# Fitting a Nanobody to a DUF4258 Domain: A Worked Series of Mutations

## The target and its site

The target is a DUF4258 domain-containing protein from Pseudomonadota. The binder is a nanobody, a single antibody domain whose three loops, CDR1 to CDR3, usually do most of the gripping. Every structure and every outcome here is computed; none is a laboratory measurement.

Target sequence: MNITHHGELRQQQRGIPSAIVDLVLTYGSRVYDNQGGVTKYLDRRSRKAIERDKGREFVKRYSNQMNVYVVQSAIDGRVITCGHRHTRINRH

Starting nanobody sequence: QVQLVESGGGLVQAEGSLRLSCLVSGDLFSYNDAGWYRQAPGKQREFVASINSDGSAVYADSVRGRFTISKDNSKKTLYLQMGSLQPEDTAVYYCLLDSAKMYWGQGTQVTVSS

The two are predicted to dock like this:
Amino acid sequence: MNITHHGELRQQQRGIPSAIVDLVLTYGSRVYDNQGGVTKYLDRRSRKAIERDKGREFVKRYSNQMNVYVVQSAIDGRVITCGHRHTRINRH
Amino acid sequence: QVQLVESGGGLVQAEGSLRLSCLVSGDLFSYNDAGWYRQAPGKQREFVASINSDGSAVYADSVRGRFTISKDNSKKTLYLQMGSLQPEDTAVYYCLLDSAKMYWGQGTQVTVSS
Repeated sequence: MNITHHGELRQQQRGIPSAIVDLVLTYGSRVYDNQGGVTKYLDRRSRKAIERDKGREFVKRYSNQMNVYVVQSAIDGRVITCGHRHTRINRH
Repeated sequence: QVQLVESGGGLVQAEGSLRLSCLVSGDLFSYNDAGWYRQAPGKQREFVASINSDGSAVYADSVRGRFTISKDNSKKTLYLQMGSLQPEDTAVYYCLLDSAKMYWGQGTQVTVSS
């Protein structure tokens, strides 16, 4: 099966709707790396902000799809990859 | 619509200090992460420091303890106080506003002479 491309997205984005990626890019907490990337992910603060803007029913409805991270290029803004979180992203 | 303008660069002696400023036009400044990157000749642009909307800061290891990022939301201005400057800090410094999109300034040259 071929995946739908929006530029340079990787195979792990299968099963992650573009609307969820957009939520992560907008509301996610950021971790900048040494290779010009930024990892964005939804945490509790992010979910509260989404609830405030889009409502409780939206968050409840899509809660199972929000355990997602996105790696974005800080340089040109392209999404490099995304995937599902099974454990919390380590913070330094 | 969103423009970032850096200032404060220049020539400074080793162990000296400079303060960079980045003026952000538009309404995105207060609610988004902002930061500084730098690019030395022949190298890739590298992360220096960031500050989130809550005021929490993160630094690259190479500048931790020497540089301080801060912001003033009322002036829509991001700052980088650079101390104990070394020749290796010579670069063009760029400010970044990180919304869902990435907004960059044009850069300001910092040159540290020995």

Numbering simply counts along each chain as shown, not by an antibody scheme.

The site on the target combines strand residues (Arg30 to Asp33, Gly36, Val38, Lys40, Gln72, Ser73), helix residues (Leu25, Thr26, Arg45) and loop residues (Asn34, Gln35, Ala74, Ile75). Arg30, Lys40 and Arg45 carry positive charge; Tyr32 offers an aromatic surface. In the starting model, the binder's Asp98 forms salt bridges with target Arg30 and Lys40, while its Met102 and Trp104 cover the Ala74 side.

## Round 1: Ser53 to aspartate, Ala100 to proline

Problem: What happens with aspartate in place of Ser53 in CDR2 and proline in place of Ala100 in CDR3?

Solution: The pair ranks far worse, so the starting design remains the best design so far. Ser53 only grazes target Arg45, but Ala100 sits against Leu25 and its backbone hydrogen-bonds to Gln72. The variant has no reliable modelled placement. Proline's stiffness may disturb the loop, though the two mutations are not separated.

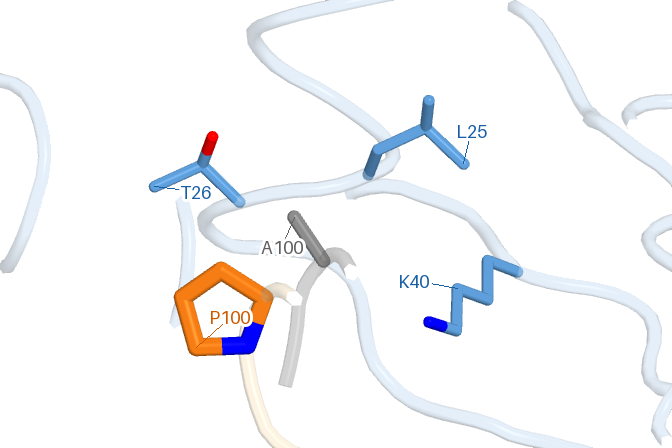
Proline in place of Ala100, with the old side chain gray, the new one orange and target Leu25, Thr26 and Lys40 blue. Only one of the repeated predictions is pictured each time, with dashes for its possible hydrogen bonds; a bond that most other predictions lack is treated as absent in the text.

## Round 2: Ser99 to tyrosine, Met102 to aspartate

Problem: Can CDR3 take tyrosine in place of Ser99 together with aspartate in place of Met102?

Solution: This variant is predicted to bind much more weakly, and the starting design is kept. Ser99 has backbone hydrogen bonds to target Arg30 and Lys40; Met102 lies against Gln72 and Ala74. The model gives no trustworthy replacement contacts. A likely factor is the swap of a greasy side chain for a charged one beside Ala74.

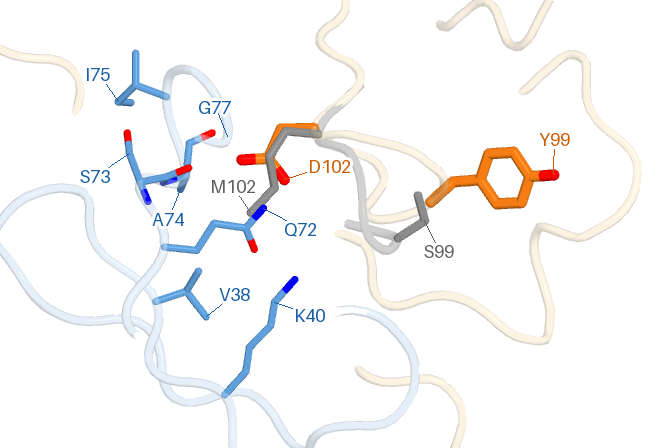
Tyrosine in place of Ser99 and aspartate in place of Met102, laid onto the earlier design's pose near target Lys40, Gln72 and Ala74.

## Round 3: Ser56 to glycine, Met102 to phenylalanine

Problem: How does the design respond to glycine in place of Ser56 in CDR2 and phenylalanine in place of Met102 in CDR3?

Solution: It scores below the starting design, which still leads. Position 56 has no steady target contact before or after. Phe102 keeps Gln72 and Ala74 and adds Val38, Ser73 and Gly77, yet Trp104 loses its packing and its hydrogen bond at Ile75. Phenylalanine's bulk may displace that neighbor, so more contacts at one position need not mean a better predicted interface.

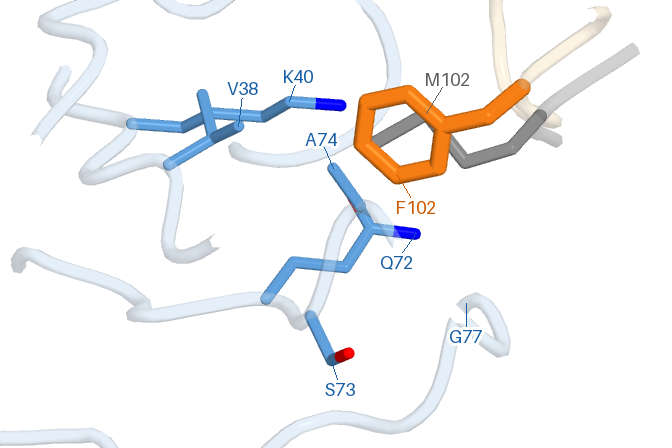
Phenylalanine in place of Met102, near target Val38, Gln72, Ser73, Ala74 and Gly77.

## Round 4: Asn52 to tyrosine, Ser53 to proline, Asp98 to asparagine, Ala100 to valine

Problem: What if CDR2 receives tyrosine in place of Asn52 and proline in place of Ser53, while CDR3 receives asparagine in place of Asp98 and valine in place of Ala100?

Solution: The calculation strongly disfavors the set, and nothing is carried forward. Asn52 and Ser53 merely brush Arg45. Asp98 does far more: salt bridges to Arg30 and Lys40, plus packing and a hydrogen bond at Tyr32. Asparagine has no charge with which to keep those salt bridges, a probable contributor, but the variant's pose is too uncertain to apportion blame.

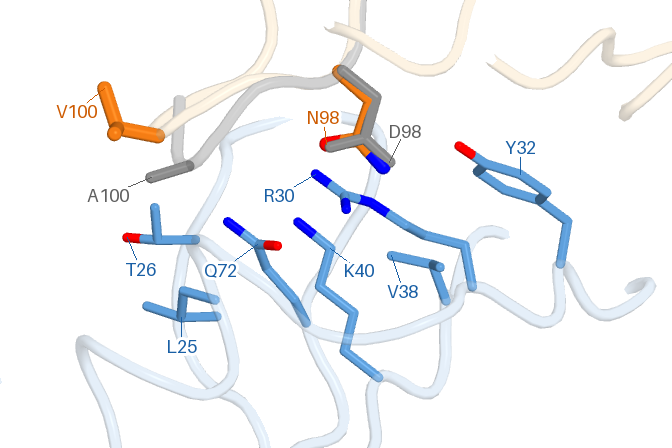
Asparagine in place of Asp98 and valine in place of Ala100, laid onto the earlier design's pose near target Arg30, Tyr32, Lys40 and Gln72.

## Round 5: Ser53 to aspartate, Leu96 to asparagine, Asp98 to leucine, Ser99 to arginine

Problem: Does the binder tolerate aspartate in place of Ser53 in CDR2, along with asparagine for Leu96, leucine for Asp98 and arginine for Ser99 in CDR3?

Solution: It is a much poorer predicted binder, leaving the starting design in front. Leu96 has only a light touch on Ala74, whereas Asp98 holds Arg30, Lys40 and Tyr32, and Ser99 adds backbone hydrogen bonds. No new contacts can be read with confidence. Leucine cannot replace aspartate's charge, which may matter here, but four mutations arrive together.

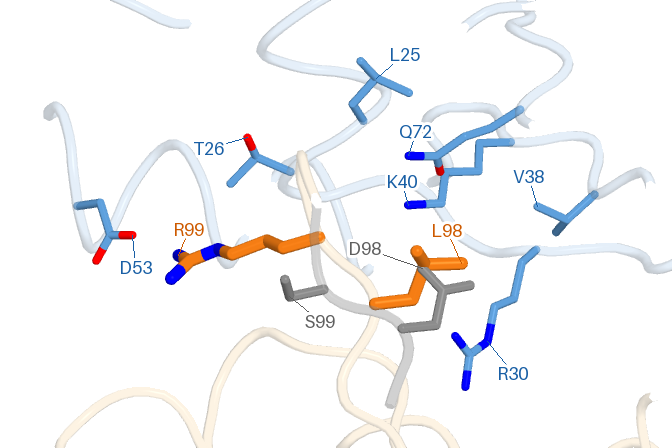
Leucine in place of Asp98 and arginine in place of Ser99, near target Arg30, Lys40, Asp53 and Gln72.

## Round 6: Asn32 to tyrosine, Ser50 to lysine

Problem: How do tyrosine in place of Asn32 in CDR1 and lysine in place of Ser50 in CDR2 affect the design?

Solution: Together they rank far worse; the starting design stands. Asn32 lightly meets Arg30, and Ser50 rests on target Tyr32. Neither new residue has a dependable modelled position. Lysine's length and charge may suit the small Ser50 site poorly, though tyrosine could also contribute.

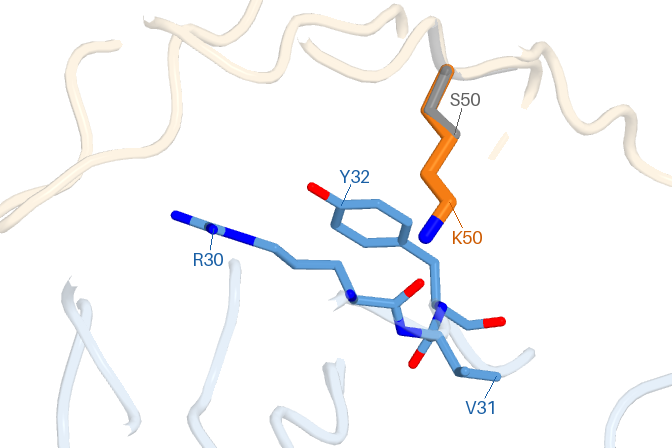
Lysine in place of Ser50, laid onto the earlier design's pose near target Arg30, Val31 and Tyr32.

## Round 7: Leu96 to glutamine, Asp98 to glutamate

Problem: In CDR3, can glutamine stand in for Leu96 while glutamate, which keeps the negative charge, stands in for Asp98?

Solution: The prediction is much weaker binding, and the best design so far does not change. Leu96 makes slight contact with Ala74; Asp98 supplies the salt bridges to Arg30 and Lys40. The model cannot place the variant reliably. Glutamate is longer than aspartate, so charge alone may not be enough, but the glutamine clouds that reading.

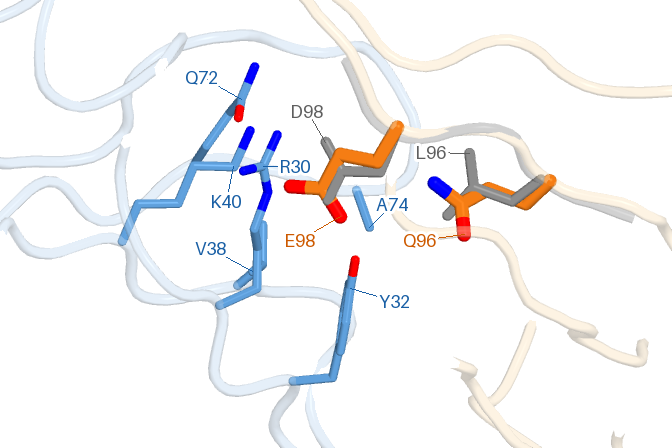
Glutamine in place of Leu96 and glutamate in place of Asp98, laid onto the earlier design's pose near target Arg30, Tyr32, Lys40 and Ala74.

## Round 8: Ala34 to leucine, Ala100 to proline, Lys101 to glutamate, Met102 to phenylalanine

Problem: What follows from leucine in place of Ala34 in CDR1, with proline for Ala100, glutamate for Lys101 and phenylalanine for Met102 in CDR3?

Solution: The combination scores far below the starting design, which is retained. Ala34 and Lys101 have no steady target contacts, while Ala100 meets Leu25 and Gln72, and Met102 meets Gln72 and Ala74. No variant contacts are dependable. Stiff proline and bulky phenylalanine may both strain CDR3, but their effects cannot be divided.

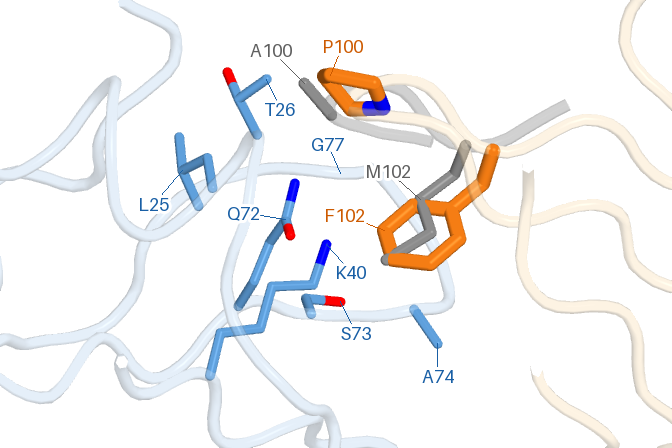
Proline in place of Ala100 and phenylalanine in place of Met102, near target Leu25, Lys40, Gln72 and Ala74.

## Round 9: Asn32 to serine, Met102 to phenylalanine

Problem: Is serine in place of Asn32 in CDR1 compatible with phenylalanine in place of Met102 in CDR3?

Solution: By the calculation this is a far poorer binder, so the starting design goes forward again. Asn32 has just a marginal contact with Arg30; Met102 covers Gln72 and Ala74. With no settled pose for the variant, the contacts do not explain the size of the drop. Phenylalanine's extra bulk is one possible factor.

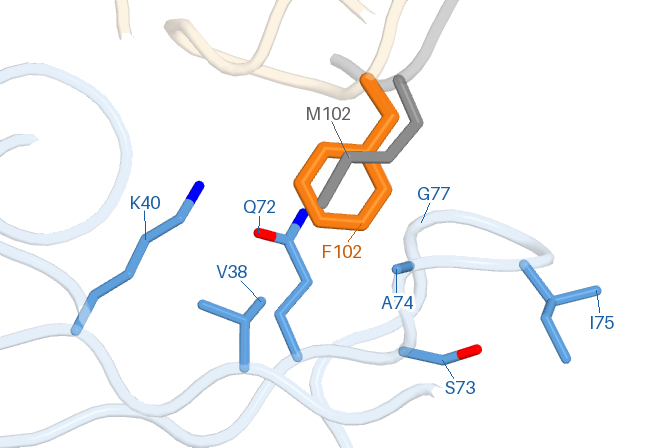
Phenylalanine in place of Met102, near target Gln72, Ser73, Ala74 and Ile75.

## Round 10: Asp33 to alanine, Ala100 to aspartate

Problem: What does the model make of alanine in place of Asp33 in CDR1 and aspartate in place of Ala100 in CDR3?

Solution: The variant ranks better and becomes the best design so far. The pose shifts: Ala33 packs against Arg30 and Tyr32, and framework Tyr37 gains packing on Gly36 and Ile75 plus a hydrogen bond to the Gly36 backbone. There are costs, including the Asp54 salt bridge with Arg45. Asp100 touches Leu25, Thr26 and Arg30 only lightly; its charge may favor Arg30, but credit belongs to the pair.

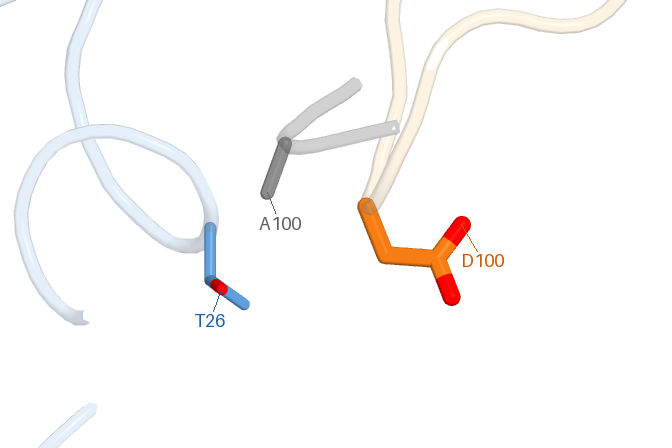
Aspartate in place of Ala100, with the old binder laid onto the new pose near target Thr26.

## Round 11: Ser50 to alanine, Ser53 to glycine, Tyr59 to arginine, Ser99 to arginine

Problem: Starting from the round 10 design, what do alanine for Ser50, glycine for Ser53 and arginine for Tyr59 in CDR2 do alongside arginine for Ser99 in CDR3?

Solution: The set is predicted to bind more tightly and takes over as the best design so far. Ala50 still packs on Tyr32, and Arg99 keeps the backbone hydrogen bond to Arg30. Position 59 stays at the edge of Asn34. Gly53 gives up packing on Ser29 and hydrogen bonds at Arg30, while Tyr31 gains Arg45, and Tyr37 and Trp104 gain Ala74. Those gains may outweigh the loss, but no single mutation earns the credit.

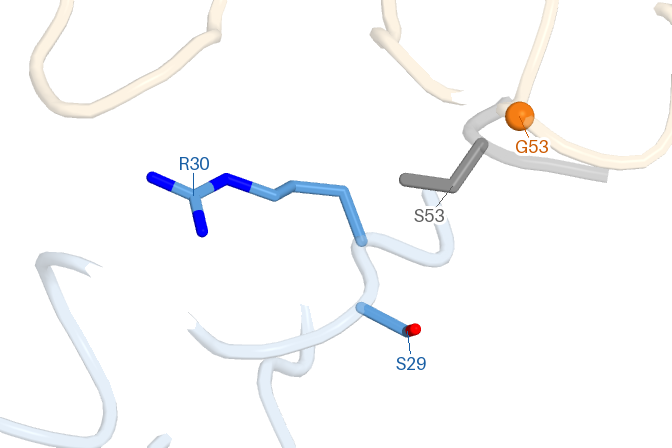
Glycine in place of Ser53, near target Ser29 and Arg30.

## Round 12: Ala50 to arginine, Arg59 to tyrosine, Arg99 to serine, Met102 to phenylalanine

Problem: What if positions 59 and 99 return to tyrosine and serine, while arginine replaces Ala50 in CDR2 and phenylalanine replaces Met102 in CDR3?

Solution: This ranks far worse than the round 11 design, which is kept. Ala50 packs on Tyr32, Arg59 skims Asn34, Arg99 has a backbone hydrogen bond to Arg30, and Met102 covers Gln72 and Ala74. None has a reliable modelled successor. A large, charged arginine may not fit where small Ala50 does, though three other changes accompany it.

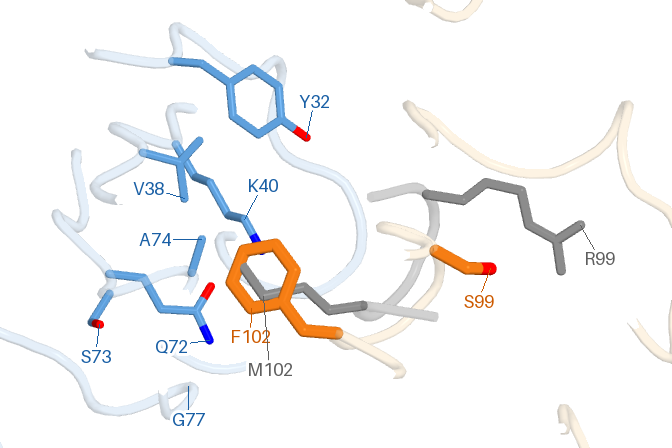
Serine in place of Arg99 and phenylalanine in place of Met102, near target Tyr32, Lys40, Gln72 and Ala74.

## Round 13: Asn52 to threonine, Arg99 to glycine

Problem: Can threonine replace Asn52 in CDR2 while glycine replaces Arg99 in CDR3?

Solution: The calculation heavily disfavors the pair, and the round 11 design still leads. Asn52 now packs on Val31, and its side chain hydrogen-bonds to the Tyr32 backbone; Arg99 contributes a backbone hydrogen bond to Arg30. The variant's contacts remain unresolved. Threonine lacks asparagine's amide group, which may matter, while glycine may loosen CDR3.

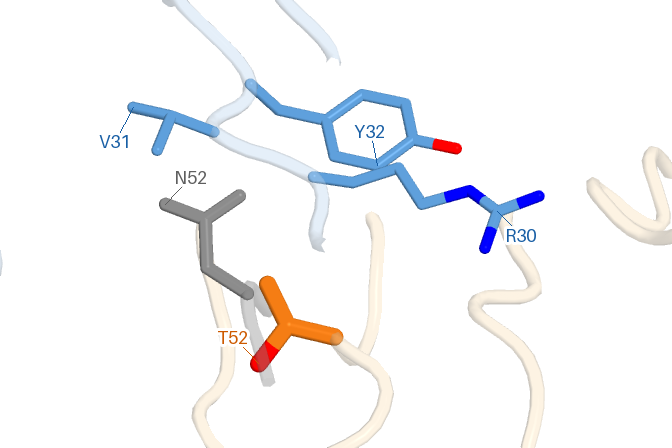
Threonine in place of Asn52, near target Arg30, Val31 and Tyr32.

## Round 14: Ala50 to tryptophan, Arg59 to histidine, Asp100 to leucine, Met102 to isoleucine

Problem: How does the design fare with tryptophan for Ala50 and histidine for Arg59 in CDR2, plus leucine for Asp100 and isoleucine for Met102 in CDR3?

Solution: It is predicted to bind far more weakly, so no mutation is adopted. Ala50 has Tyr32 beneath it, Arg59 is marginal at Asn34, Asp100 lies lightly near Arg30, and Met102 packs on Gln72 and Ala74. The model offers no firm new arrangement. Tryptophan's size at position 50 is a plausible problem, but not an isolated one.

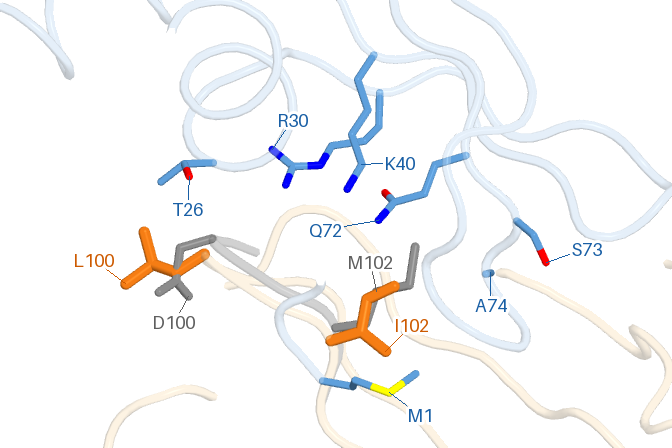
Leucine in place of Asp100 and isoleucine in place of Met102, near target Thr26, Arg30, Gln72 and Ala74.

## Round 15: Asn52 to tryptophan, Gly53 to tryptophan, Asp100 to valine, Met102 to phenylalanine

Problem: Do tryptophans in place of Asn52 and Gly53 in CDR2 work with valine for Asp100 and phenylalanine for Met102 in CDR3?

Solution: The variant scores far below the round 11 design, which remains in place. Here the shifted pose can be read. Trp52 trades Val31 and the Tyr32 hydrogen bond for Ser29 and Arg30; Trp53 reaches Arg45 and Ala49; Val100 meets Leu25 and Gln72; Phe102 spreads from Val38 to Gly77. Asp54 regains its Arg45 salt bridge, but Tyr37 loses its hydrogen bond to Gly36. The bulky residues may force a poorer compromise, yet the contacts alone do not account for so large a drop.

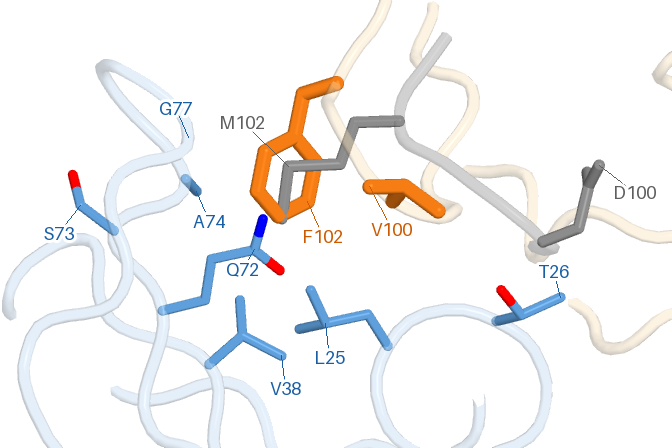
Valine in place of Asp100 and phenylalanine in place of Met102, near target Leu25, Val38, Gln72 and Ala74.

## Round 16: Ala33 to phenylalanine, Val58 to isoleucine, Arg59 to glutamine, Lys101 to phenylalanine

Problem: What is the effect of phenylalanine for Ala33 in CDR1, isoleucine for Val58 and glutamine for Arg59 in CDR2, and phenylalanine for Lys101 in CDR3?

Solution: The group ranks far worse, and the round 11 design holds its place. Ala33 packs on Arg30 and Tyr32, Val58 on Asp33 and Asn34; Arg59 and Lys101 make only slight contacts. The variant's own contacts are uncertain. Added bulk at the close-packed position 33 may be one cause among several.

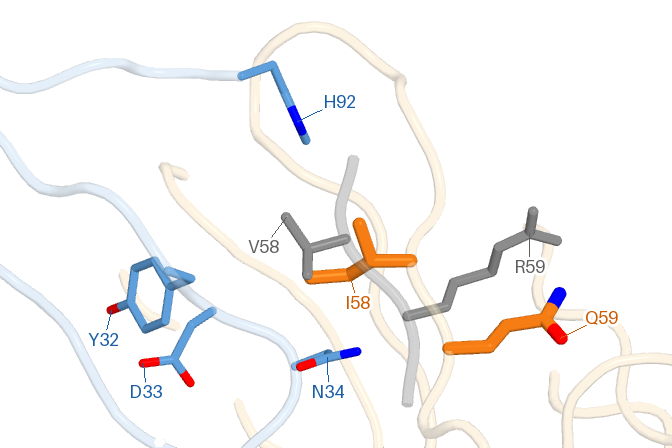
Isoleucine in place of Val58 and glutamine in place of Arg59, near target Tyr32, Asp33, Asn34 and His92.

## Round 17: Asp98 to phenylalanine, Asp100 to leucine

Problem: Can CDR3 exchange two acids for greasy residues, with phenylalanine in place of Asp98 and leucine in place of Asp100?

Solution: The result is a far poorer predicted binder, and the round 11 design is not displaced. Asp98 has salt bridges to Arg30 and Lys40 and a hydrogen bond to Tyr32; Asp100 sits lightly by Leu25, Thr26 and Arg30. The model finds no dependable substitute. Removing two negative charges beside a positive patch probably hurts, although the separate shares are unknown.

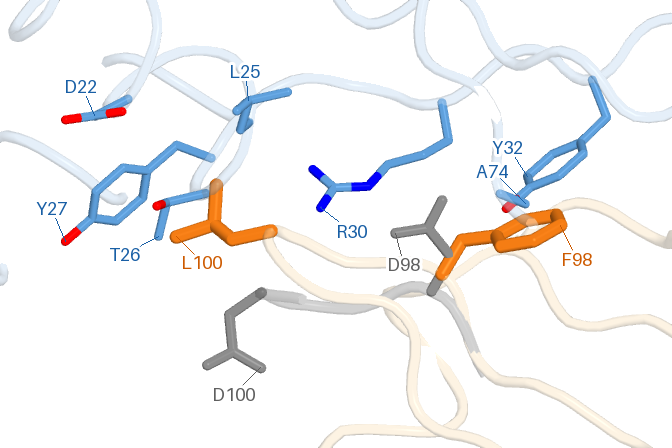
Phenylalanine in place of Asp98 and leucine in place of Asp100, laid onto the earlier design's pose near target Leu25, Arg30, Tyr32 and Ala74.

## The overall best design

The round 11 design finishes as the overall best, ranking far better than the starting nanobody, with a confident predicted interface.

Final nanobody sequence: QVQLVESGGGLVQAEGSLRLSCLVSGDLFSYNAAGWYRQAPGKQREFVAAINGDGSAVRADSVRGRFTISKDNSKKTLYLQMGSLQPEDTAVYYCLLDRDKMYWGQGTQVTVSS

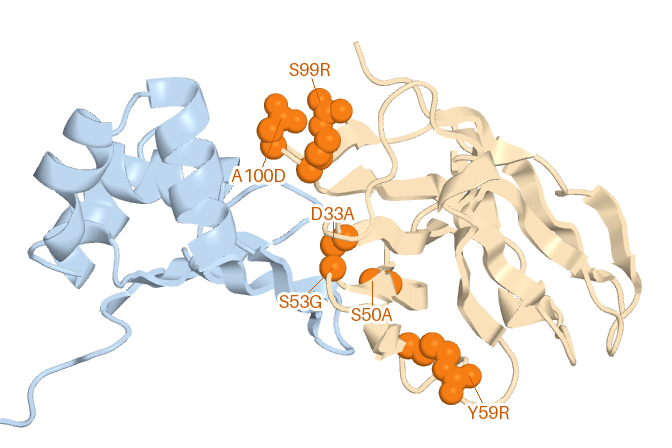
The whole final complex, with the target pale blue, the binder pale orange and the side chains that differ from the start shown as orange spheres.

## What this target wants from a binder

The predictions favor an acid at binder position 98, facing target Arg30, Lys40 and Tyr32. Aspartate is the residue to keep: asparagine, leucine, glutamate and phenylalanine all appear in variants that rank far worse. At position 100, aspartate belongs to an improving pair, while proline, valine and leucine appear only in losing sets.

Around target Tyr32, small residues look best: alanine at positions 33 and 50. Larger replacements there accompany large losses. Asn52 deserves protection for its polar link to the Tyr32 backbone, and glycine is acceptable at position 53 in the best design.

On the Ala74 side, methionine at position 102 is the safest choice; aspartate, isoleucine and phenylalanine all coincide with poorer rankings, even when phenylalanine gains contacts. Framework Tyr37, Phe47 and Trp104 supply further aromatic packing, and Val58 and Asp61 meet Asn34.

Arginine at positions 59 and 99 is less clear. Both belong to the best design, but arginine at 99 also appears in a losing set, and its recorded hydrogen bond comes from the backbone. Because every round combines mutations, these are preferences to test one at a time, not settled rules.